Minibinder design against a Streptococcus transposase

Target sequence (the transposase, possibly a single domain of it): MNSPITSIPGIGSRLGAIILAEIKTIHNFKNPNQLQAFAGLDPAIYQSGQMDNTGHMVKRGSSYLRYALIQAAKLISMYSPHFKAYLRLKISQGKHYNVAVTLVAKKLIRIIYHLLKNNQTFDEAKLR

Starting binder, 64 residues: MYTAEEKAEIRLRALDALDKAKERGDERAIRLLREAAEAIEDSSGEDRSKYLRLRMRLADEVLR

The two are predicted to dock like this:
Amino acid sequence: MNSPITSIPGIGSRLGAIILAEIKTIHNFKNPNQLQAFAGLDPAIYQSGQMDNTGHMVKRGSSYLRYALIQAAKLISMYSPHFKAYLRLKISQGKHYNVAVTLVAKKLIRIIYHLLKNNQTFDEAKLR
Amino acid sequence: MYTAEEKAEIRLRALDALDKAKERGDERAIRLLREAAEAIEDSSGEDRSKYLRLRMRLADEVLR
């Protein structure tokens, strides 16, 4: 695996391969919000309640991306002081662990967008 | 088998253990805590339960 996103601590070859396969090319996405929505990390999408388009019983492809991002979010908290602090902040605000992890995943996919778009490696010192 | 709440508690306790290991410069404990986290997220079923128990024991030892 030779992608910028495997420089992110917690994203190895397995999770990286899933993420890249679901994205295909970062140029499919106009901005980070579109990628976040595609990953199912926008509450409005998961609350839609409507059937998938014409297929009715069709499984959504973005669920694989969401799954991989949730797993990566759990792992990055063990490596990145910034993400650990962010997760703990959300817990201290009363969020359930699973909600806090989803919020970490939302922050993470936006970073993934930036790294893929600009072909840059992860840099802990640049996190805000 | 762990409930969702027990799994969350194990993960949060492991973060506390990581903080203590970093505070005292215990590089071996840091490595083991991170490896256990990787094993849990790469596993499923009965193997995941084994790794969760290992992570909990490791965290308890560090937090002793």
């Amino acid at each position: 695996m030779n992608s910028p996103i495997t420089s992110i601590p917690g994203i190895g070859s397995r999770l990286g391969a899933i993420i890249l396969a679901e994205i295909k090319t970062i140029h499919n996405f106009k901005n980070p919000n579109q990628l976040q929505a595609f990953a199912g990390l926008d509450p409005a999408i998961y609350q839609s309640g409507q059937m998938d388009n014409t297929g009715h019983m069709v499984k959504r492809g973005s669920s694989y991306l969401r799954y991989a991002l949730i797993q990566a979010a759990k792992l990055i908290s063990m490596y990145s002081p910034h993400f650990k602090a962010y997760l703990r902040l959300k817990i201290s605000q009363g969020k359930h662990y699973n909600v806090a992890v989803t919020l970490v995943a939302k922050k993470l996919i936006r970073i993934i967008y930036h790294l893929l778009k600009n072909n840059q490696t992860f840099d802990e010192a640049k996190l805000r | 088998m762990y409930t969702a709440e027990e799994k969350a508690e194990i993960r949060l306790r492991a973060l506390d253990a990581l903080d203590k290991a970093k505070e005292r410069g215990d590089e071996r404990a840091i490595r083991l805590l991170r490896e256990a986290a990787e094993a849990i997220e790469d596993s499923s079923g009965e193997d995941r339960s084994k790794y969760l128990r290992l992570r909990m024991r490791l965290a308890d030892e560090v937090l002793r």

Nothing here comes from lab measurement: the structures and the effect of every change are computed predictions.

Mutant 1. The starting binder is the first reference, and its replacements are arginine 11 to tyrosine, leucine 18 to phenylalanine and arginine 34 to asparagine. Arg11 lies against target Lys74 and Tyr97, Leu18 against target Met78, and Arg34 hydrogen-bonds to the Met78 backbone beside Tyr79. The result is a predicted loss, and the reference stays. No reliable pose emerges, and the cause could lie with any of the replacements.

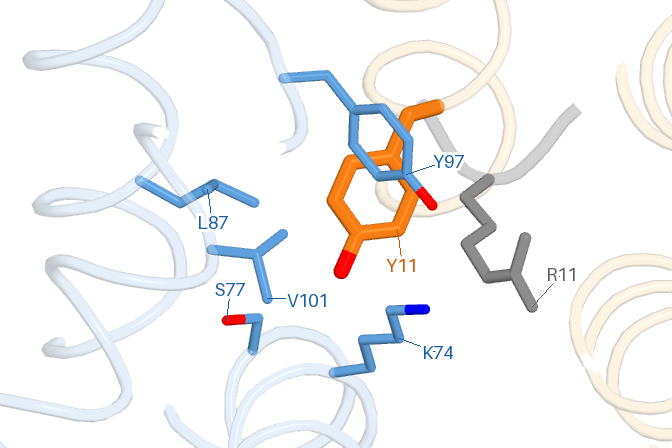
Arginine 11 to tyrosine near target Lys74, Ser77, Leu87, Tyr97 and Val101, with the old side chain gray, the new one orange and target residues blue. Dashes in these pictures mark polar contacts in a single prediction; a bond that most other predictions lack is treated as absent in the text.

Mutant 2. In the binder's third helix, aspartate 47 goes to glutamate, at a site with no steady target contact. The predicted effect is positive, and this becomes the reference. Glu47 makes no steady contact either, so the interface offers no explanation, though glutamate generally suits a helix better than aspartate.

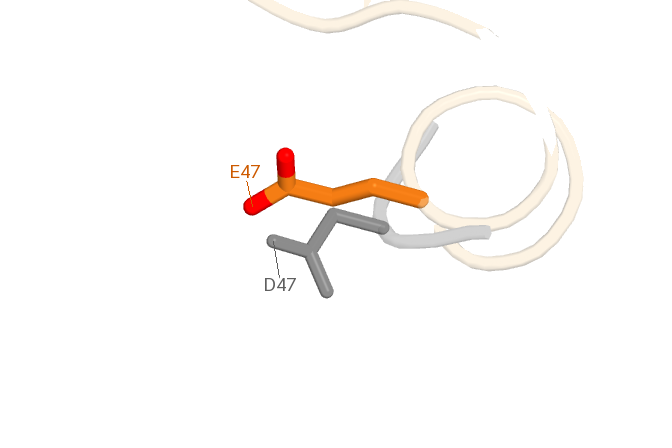
Aspartate 47 to glutamate, with no target residue near enough to draw.

Mutant 3. The binder's first helix takes arginine 11 to glutamine and aspartate 19 to serine. Arg11 rests on target Lys74 and Tyr97, while Asp19 forms salt bridges with target Lys84 and Arg88. A large predicted loss follows, and neither is kept. The binder's placement becomes uncertain. Losing the acid opposite a basic patch is a plausible cause, but it cannot be separated from the change at 11.

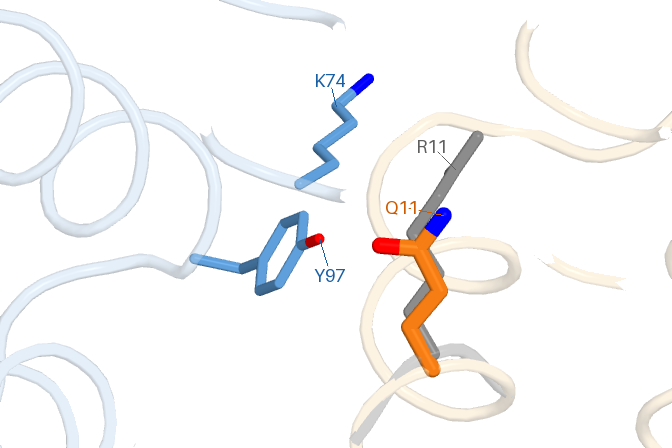
Arginine 11 to glutamine, overlaid on the reference pose, with target Lys74 and Tyr97.

Mutant 4. The replacement is arginine 48 to glutamine, in the third helix, where the arginine only grazes target Tyr67 and Gln71. Its predicted effect is strongly negative, so Arg48 stays. There is no dependable pose, and such light contact hardly explains the drop. Arginine's reach or charge may matter more than the contacts suggest.

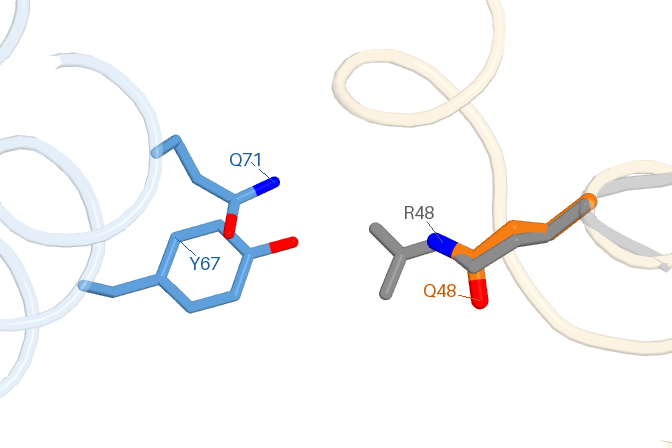
Arginine 48 to glutamine, overlaid on the reference pose, with target Tyr67 and Gln71.

Mutant 5. Glutamate 41 goes to lysine in the binder's second helix. Glu41 hydrogen-bonds to target Gln71 and sits against Lys74 and Leu75. This gives a large predicted loss and is dropped. The complex has no well-defined arrangement, probably because the reversal puts a positive charge beside target Lys74.

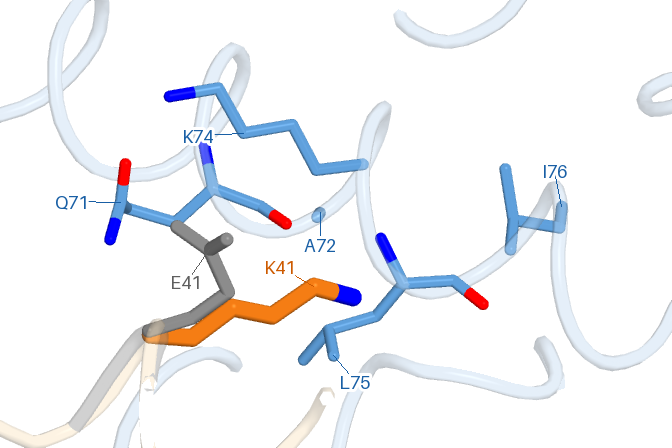
Glutamate 41 to lysine, overlaid on the reference pose, with target Gln71, Ala72, Lys74, Leu75 and Ile76.

Mutant 6. Arginine 11 to threonine is paired with arginine 48 to lysine. Binder Arg11 contacts target Lys74 and Tyr97, and Arg48 brushes target Tyr67 and Gln71. The predicted effect is strongly negative, leaving the reference as it is. No trustworthy pose remains. Threonine may be too short to cover Tyr97, or lysine may be a poor substitute at 48 despite its charge.

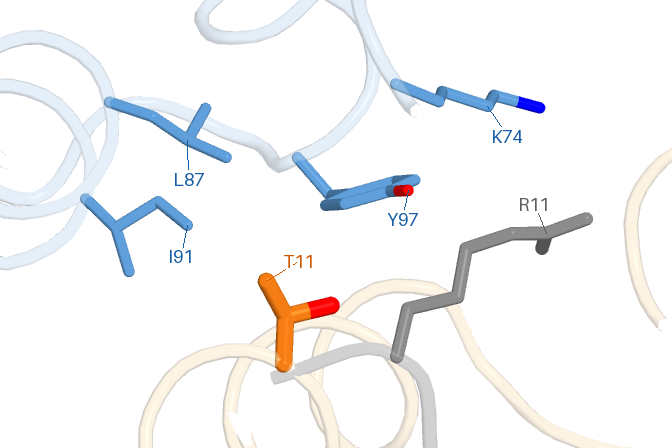
Arginine 11 to threonine, with target Lys74, Leu87, Ile91 and Tyr97.

Mutant 7. Arginine 34 goes to histidine in the second helix. The arginine lies across target Met78 and Tyr79 and hydrogen-bonds to the Met78 backbone. The predicted loss is large, and Arg34 is retained. The binder cannot be placed with confidence. Histidine, like the asparagine of mutant 1, probably lacks the length to reach that backbone.

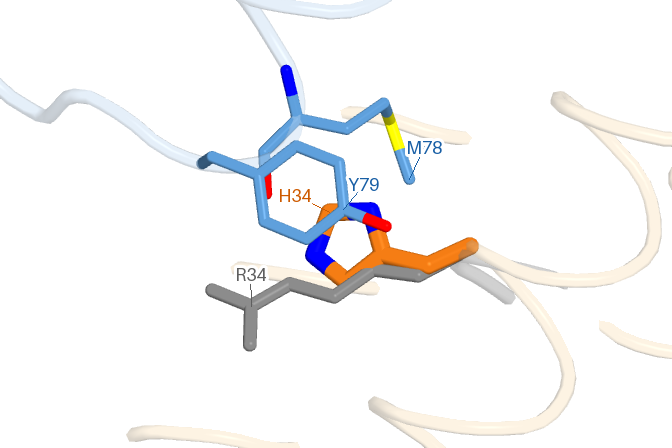
Arginine 34 to histidine, overlaid on the reference pose, with target Met78 and Tyr79.

Mutant 8. The first helix receives alanine 8 to leucine and arginine 11 to glutamine. Both original residues touch target Tyr97, and Arg11 also meets Lys74. Together the replacements bring a large predicted loss and are discarded. The pose is unreliable. Leucine may crowd Tyr97, although Gln11, shared with mutant 3, is equally suspect.

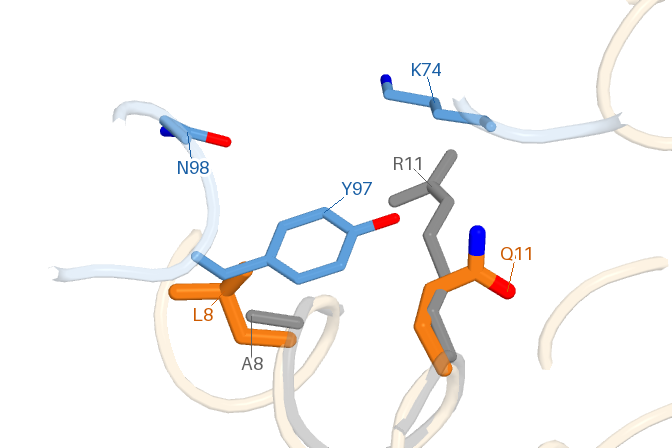
Alanine 8 to leucine and arginine 11 to glutamine, overlaid on the reference pose, with target Lys74, Tyr97 and Asn98.

Mutant 9. Alanine 8 goes to glycine and aspartate 42 to alanine. Binder Ala8 rests on target Tyr97, and Asp42, in the second helix, forms a salt bridge with target Arg14. The pair yields a predicted gain, and both enter the reference. Gly8 now only skims Tyr97, as Ala42 does Arg14. Reduced contact does not explain the gain, but the salt bridge appears dispensable.

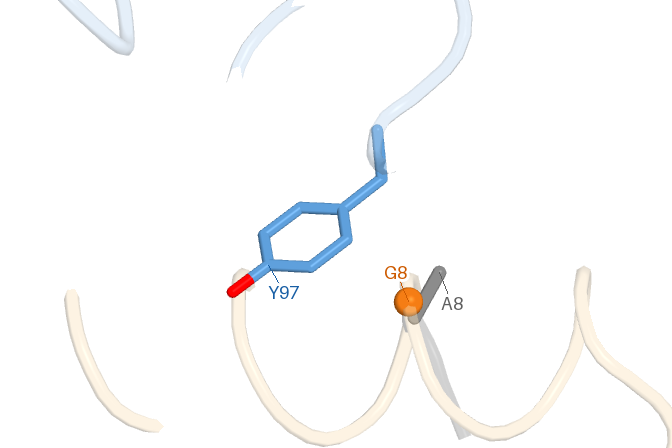
Alanine 8 to glycine, with target Tyr97.

Mutant 10. The replacements are arginine 11 to tyrosine, leucine 18 to isoleucine and glutamate 38 to valine. Arg11 meets target Lys74 and Tyr97, Leu18 meets target Met78, and Glu38 lies on target Leu75 while hydrogen-bonding to Tyr79. The predicted effect is strongly negative, and none is carried forward. No clear pose is found. Valine cannot make Glu38's hydrogen bond, and branching near the backbone at 18 and 38 may strain the helices, but neither cause is isolated.

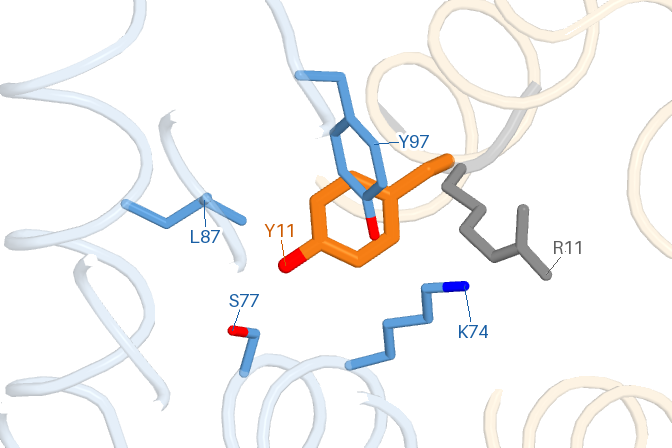
Arginine 11 to tyrosine, overlaid on the reference pose, with target Lys74, Ser77, Leu87 and Tyr97.

Mutant 11. In the third helix, arginine 55 goes to phenylalanine. The arginine makes only glancing contact with target Met78. The outcome is a large predicted gain, and Phe55 joins the reference. The ring settles against Met78, and binder Glu41 now packs against target Gln71. An aromatic face suits methionine's nonpolar, sulfur-bearing side chain, and probably completes the cover begun by binder Leu15, Leu18 and Ala37.

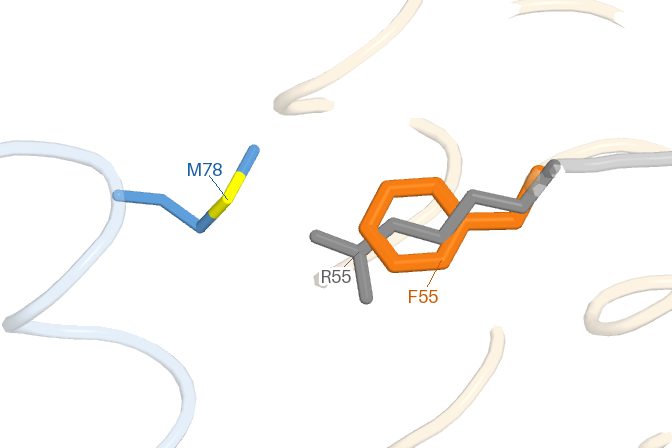
Arginine 55 to phenylalanine, with target Met78.

Mutant 12. Aspartate 19 goes to glutamine, this time as the only replacement at a site that forms salt bridges with target Lys84 and Arg88. A large loss is predicted, so Asp19 remains. The binder has no settled position. Glutamine, like the serine of mutant 3, is polar but neutral, which suggests that this patch needs the negative charge itself.

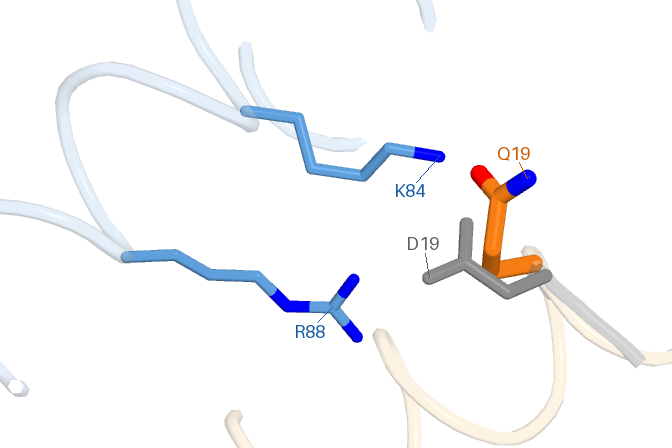
Aspartate 19 to glutamine, overlaid on the reference pose, with target Lys84 and Arg88.

Mutant 13. This combines alanine 4 to arginine, glutamate 5 to aspartate and methionine 56 to alanine. In the first helix, Ala4 grazes target Asn98 and Glu5 grazes target His96, while Met56 in the third has no steady target contact. The predicted effect is positive, and all three are adopted. Arg4 lies against Asn98, whereas Asp5 and Ala56 have no lasting contact. Arginine's reach may help, though its share of the gain is unknown.

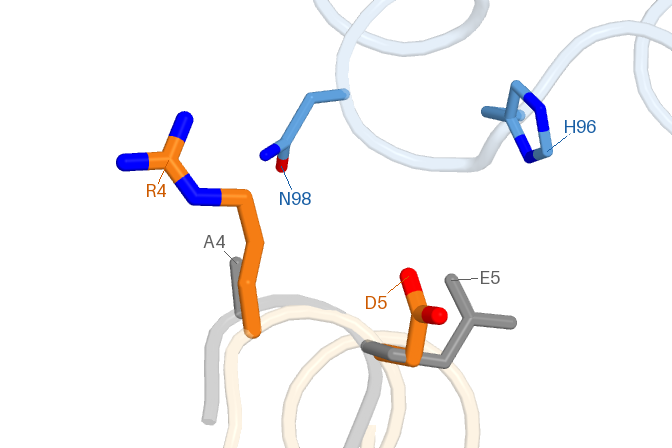
Alanine 4 to arginine and glutamate 5 to aspartate, with target His96 and Asn98.

Mutant 14. The second helix takes glutamate 41 to arginine and alanine 42 to glutamate. Glu41 lies against target Gln71, Lys74 and Leu75 and has a backbone hydrogen bond with Arg14, which Ala42 just brushes. The predicted loss is large, and the reference is unchanged. No credible pose results. As in mutant 5, a positive charge beside Lys74 is the likely problem, and an acid at 42 does not rescue it.

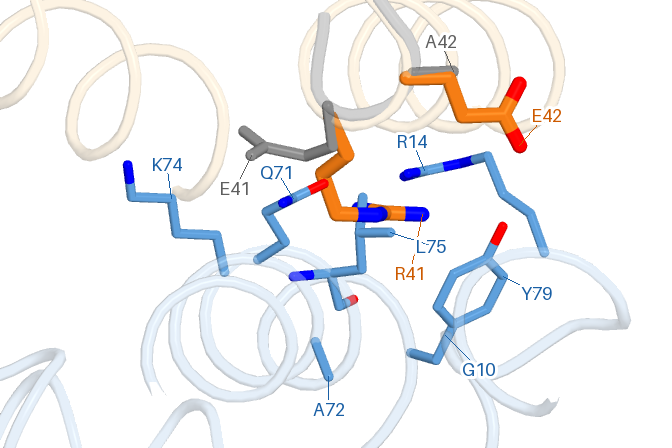
Glutamate 41 to arginine and alanine 42 to glutamate, overlaid on the reference pose, with target Gly10, Arg14, Gln71, Ala72, Lys74, Leu75 and Tyr79.

Mutant 15. Arginine 11 goes to tyrosine on its own. The arginine contacts target Tyr97 and Lys74, whose positive charge is close to its own. The predicted effect is neutral, and the reference keeps Arg11. Tyr11 touches the same partners, and binder Glu41 gains a salt bridge with Lys74. However, binder Leu15 loses target Ser77, and binder Arg48 loses a hydrogen bond to target Tyr67. These shifts may cancel. The result suggests that the other replacements drove the losses in mutants 1 and 10, although the reference has changed since.

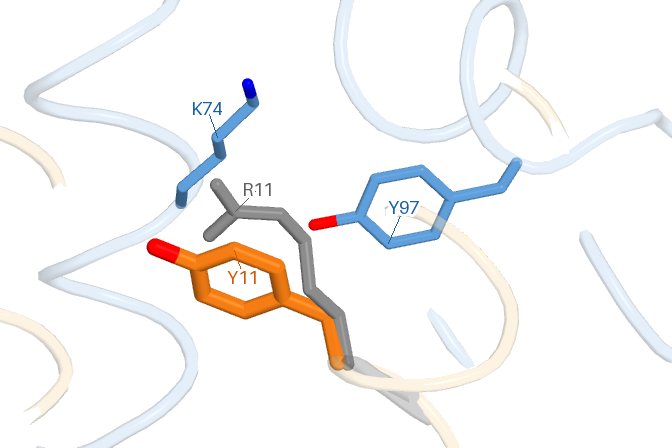
Arginine 11 to tyrosine, with target Lys74 and Tyr97.

Mutant 16. Glutamate 38 goes to methionine and arginine 48 to tyrosine. Binder Glu38 lies on target Leu75 and hydrogen-bonds to Tyr79, and Arg48 hydrogen-bonds to target Tyr67. The predicted effect is strongly negative, and neither is kept. Met38 still meets Leu75 but has no bond to Tyr79, Tyr48 has no steady contact, and binder Glu41 comes away from target Lys74. The lost hydrogen bonds probably matter, in unknown proportion.

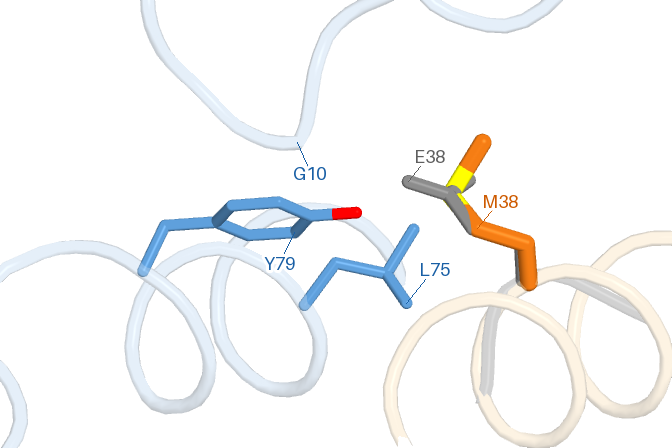
Glutamate 38 to methionine, with target Gly10, Leu75 and Tyr79.

The best design is mutant 13, a large predicted gain over the start with a confidently modelled interface. It carries Arg4, Asp5, Gly8, Ala42, Glu47, Phe55 and Ala56.

Final binder: MYTRDEKGEIRLRALDALDKAKERGDERAIRLLREAAEAIEASSGEERSKYLRLFARLADEVLR

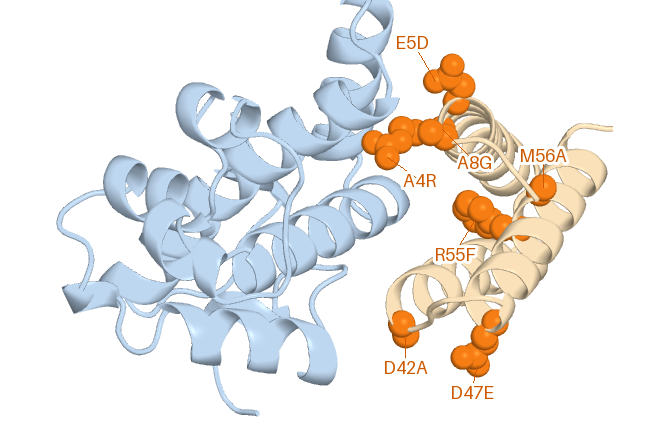
The final complex, with the target pale blue, the binder pale orange and side chains that differ from the start as orange spheres.

The predictions favor a nonpolar cradle for target Met78, built from binder Leu15, Leu18, Ala37 and an aromatic ring at 55. Around it they favor an acid at 19, alongside Asp16, facing the target's Lys84 and Arg88 patch, and glutamate at 41 beside target Lys74. Binder Arg34 and Arg48 supply long hydrogen-bond donors for the target's Met78 backbone and Tyr67. Glu38 bonds to target Tyr79, though it is only ever replaced together with other residues. Next to target Tyr97, binder Leu12 provides packing, and position 11 accepts a large side chain, either arginine or tyrosine.

The changes to avoid, by these predictions, are a neutral residue at 19, a positive charge at 41 and shorter side chains at 34 or 48. Mutants with glutamine or threonine at 11, leucine at 8, or a nonpolar residue at 38 also fare poorly, although each carries other replacements.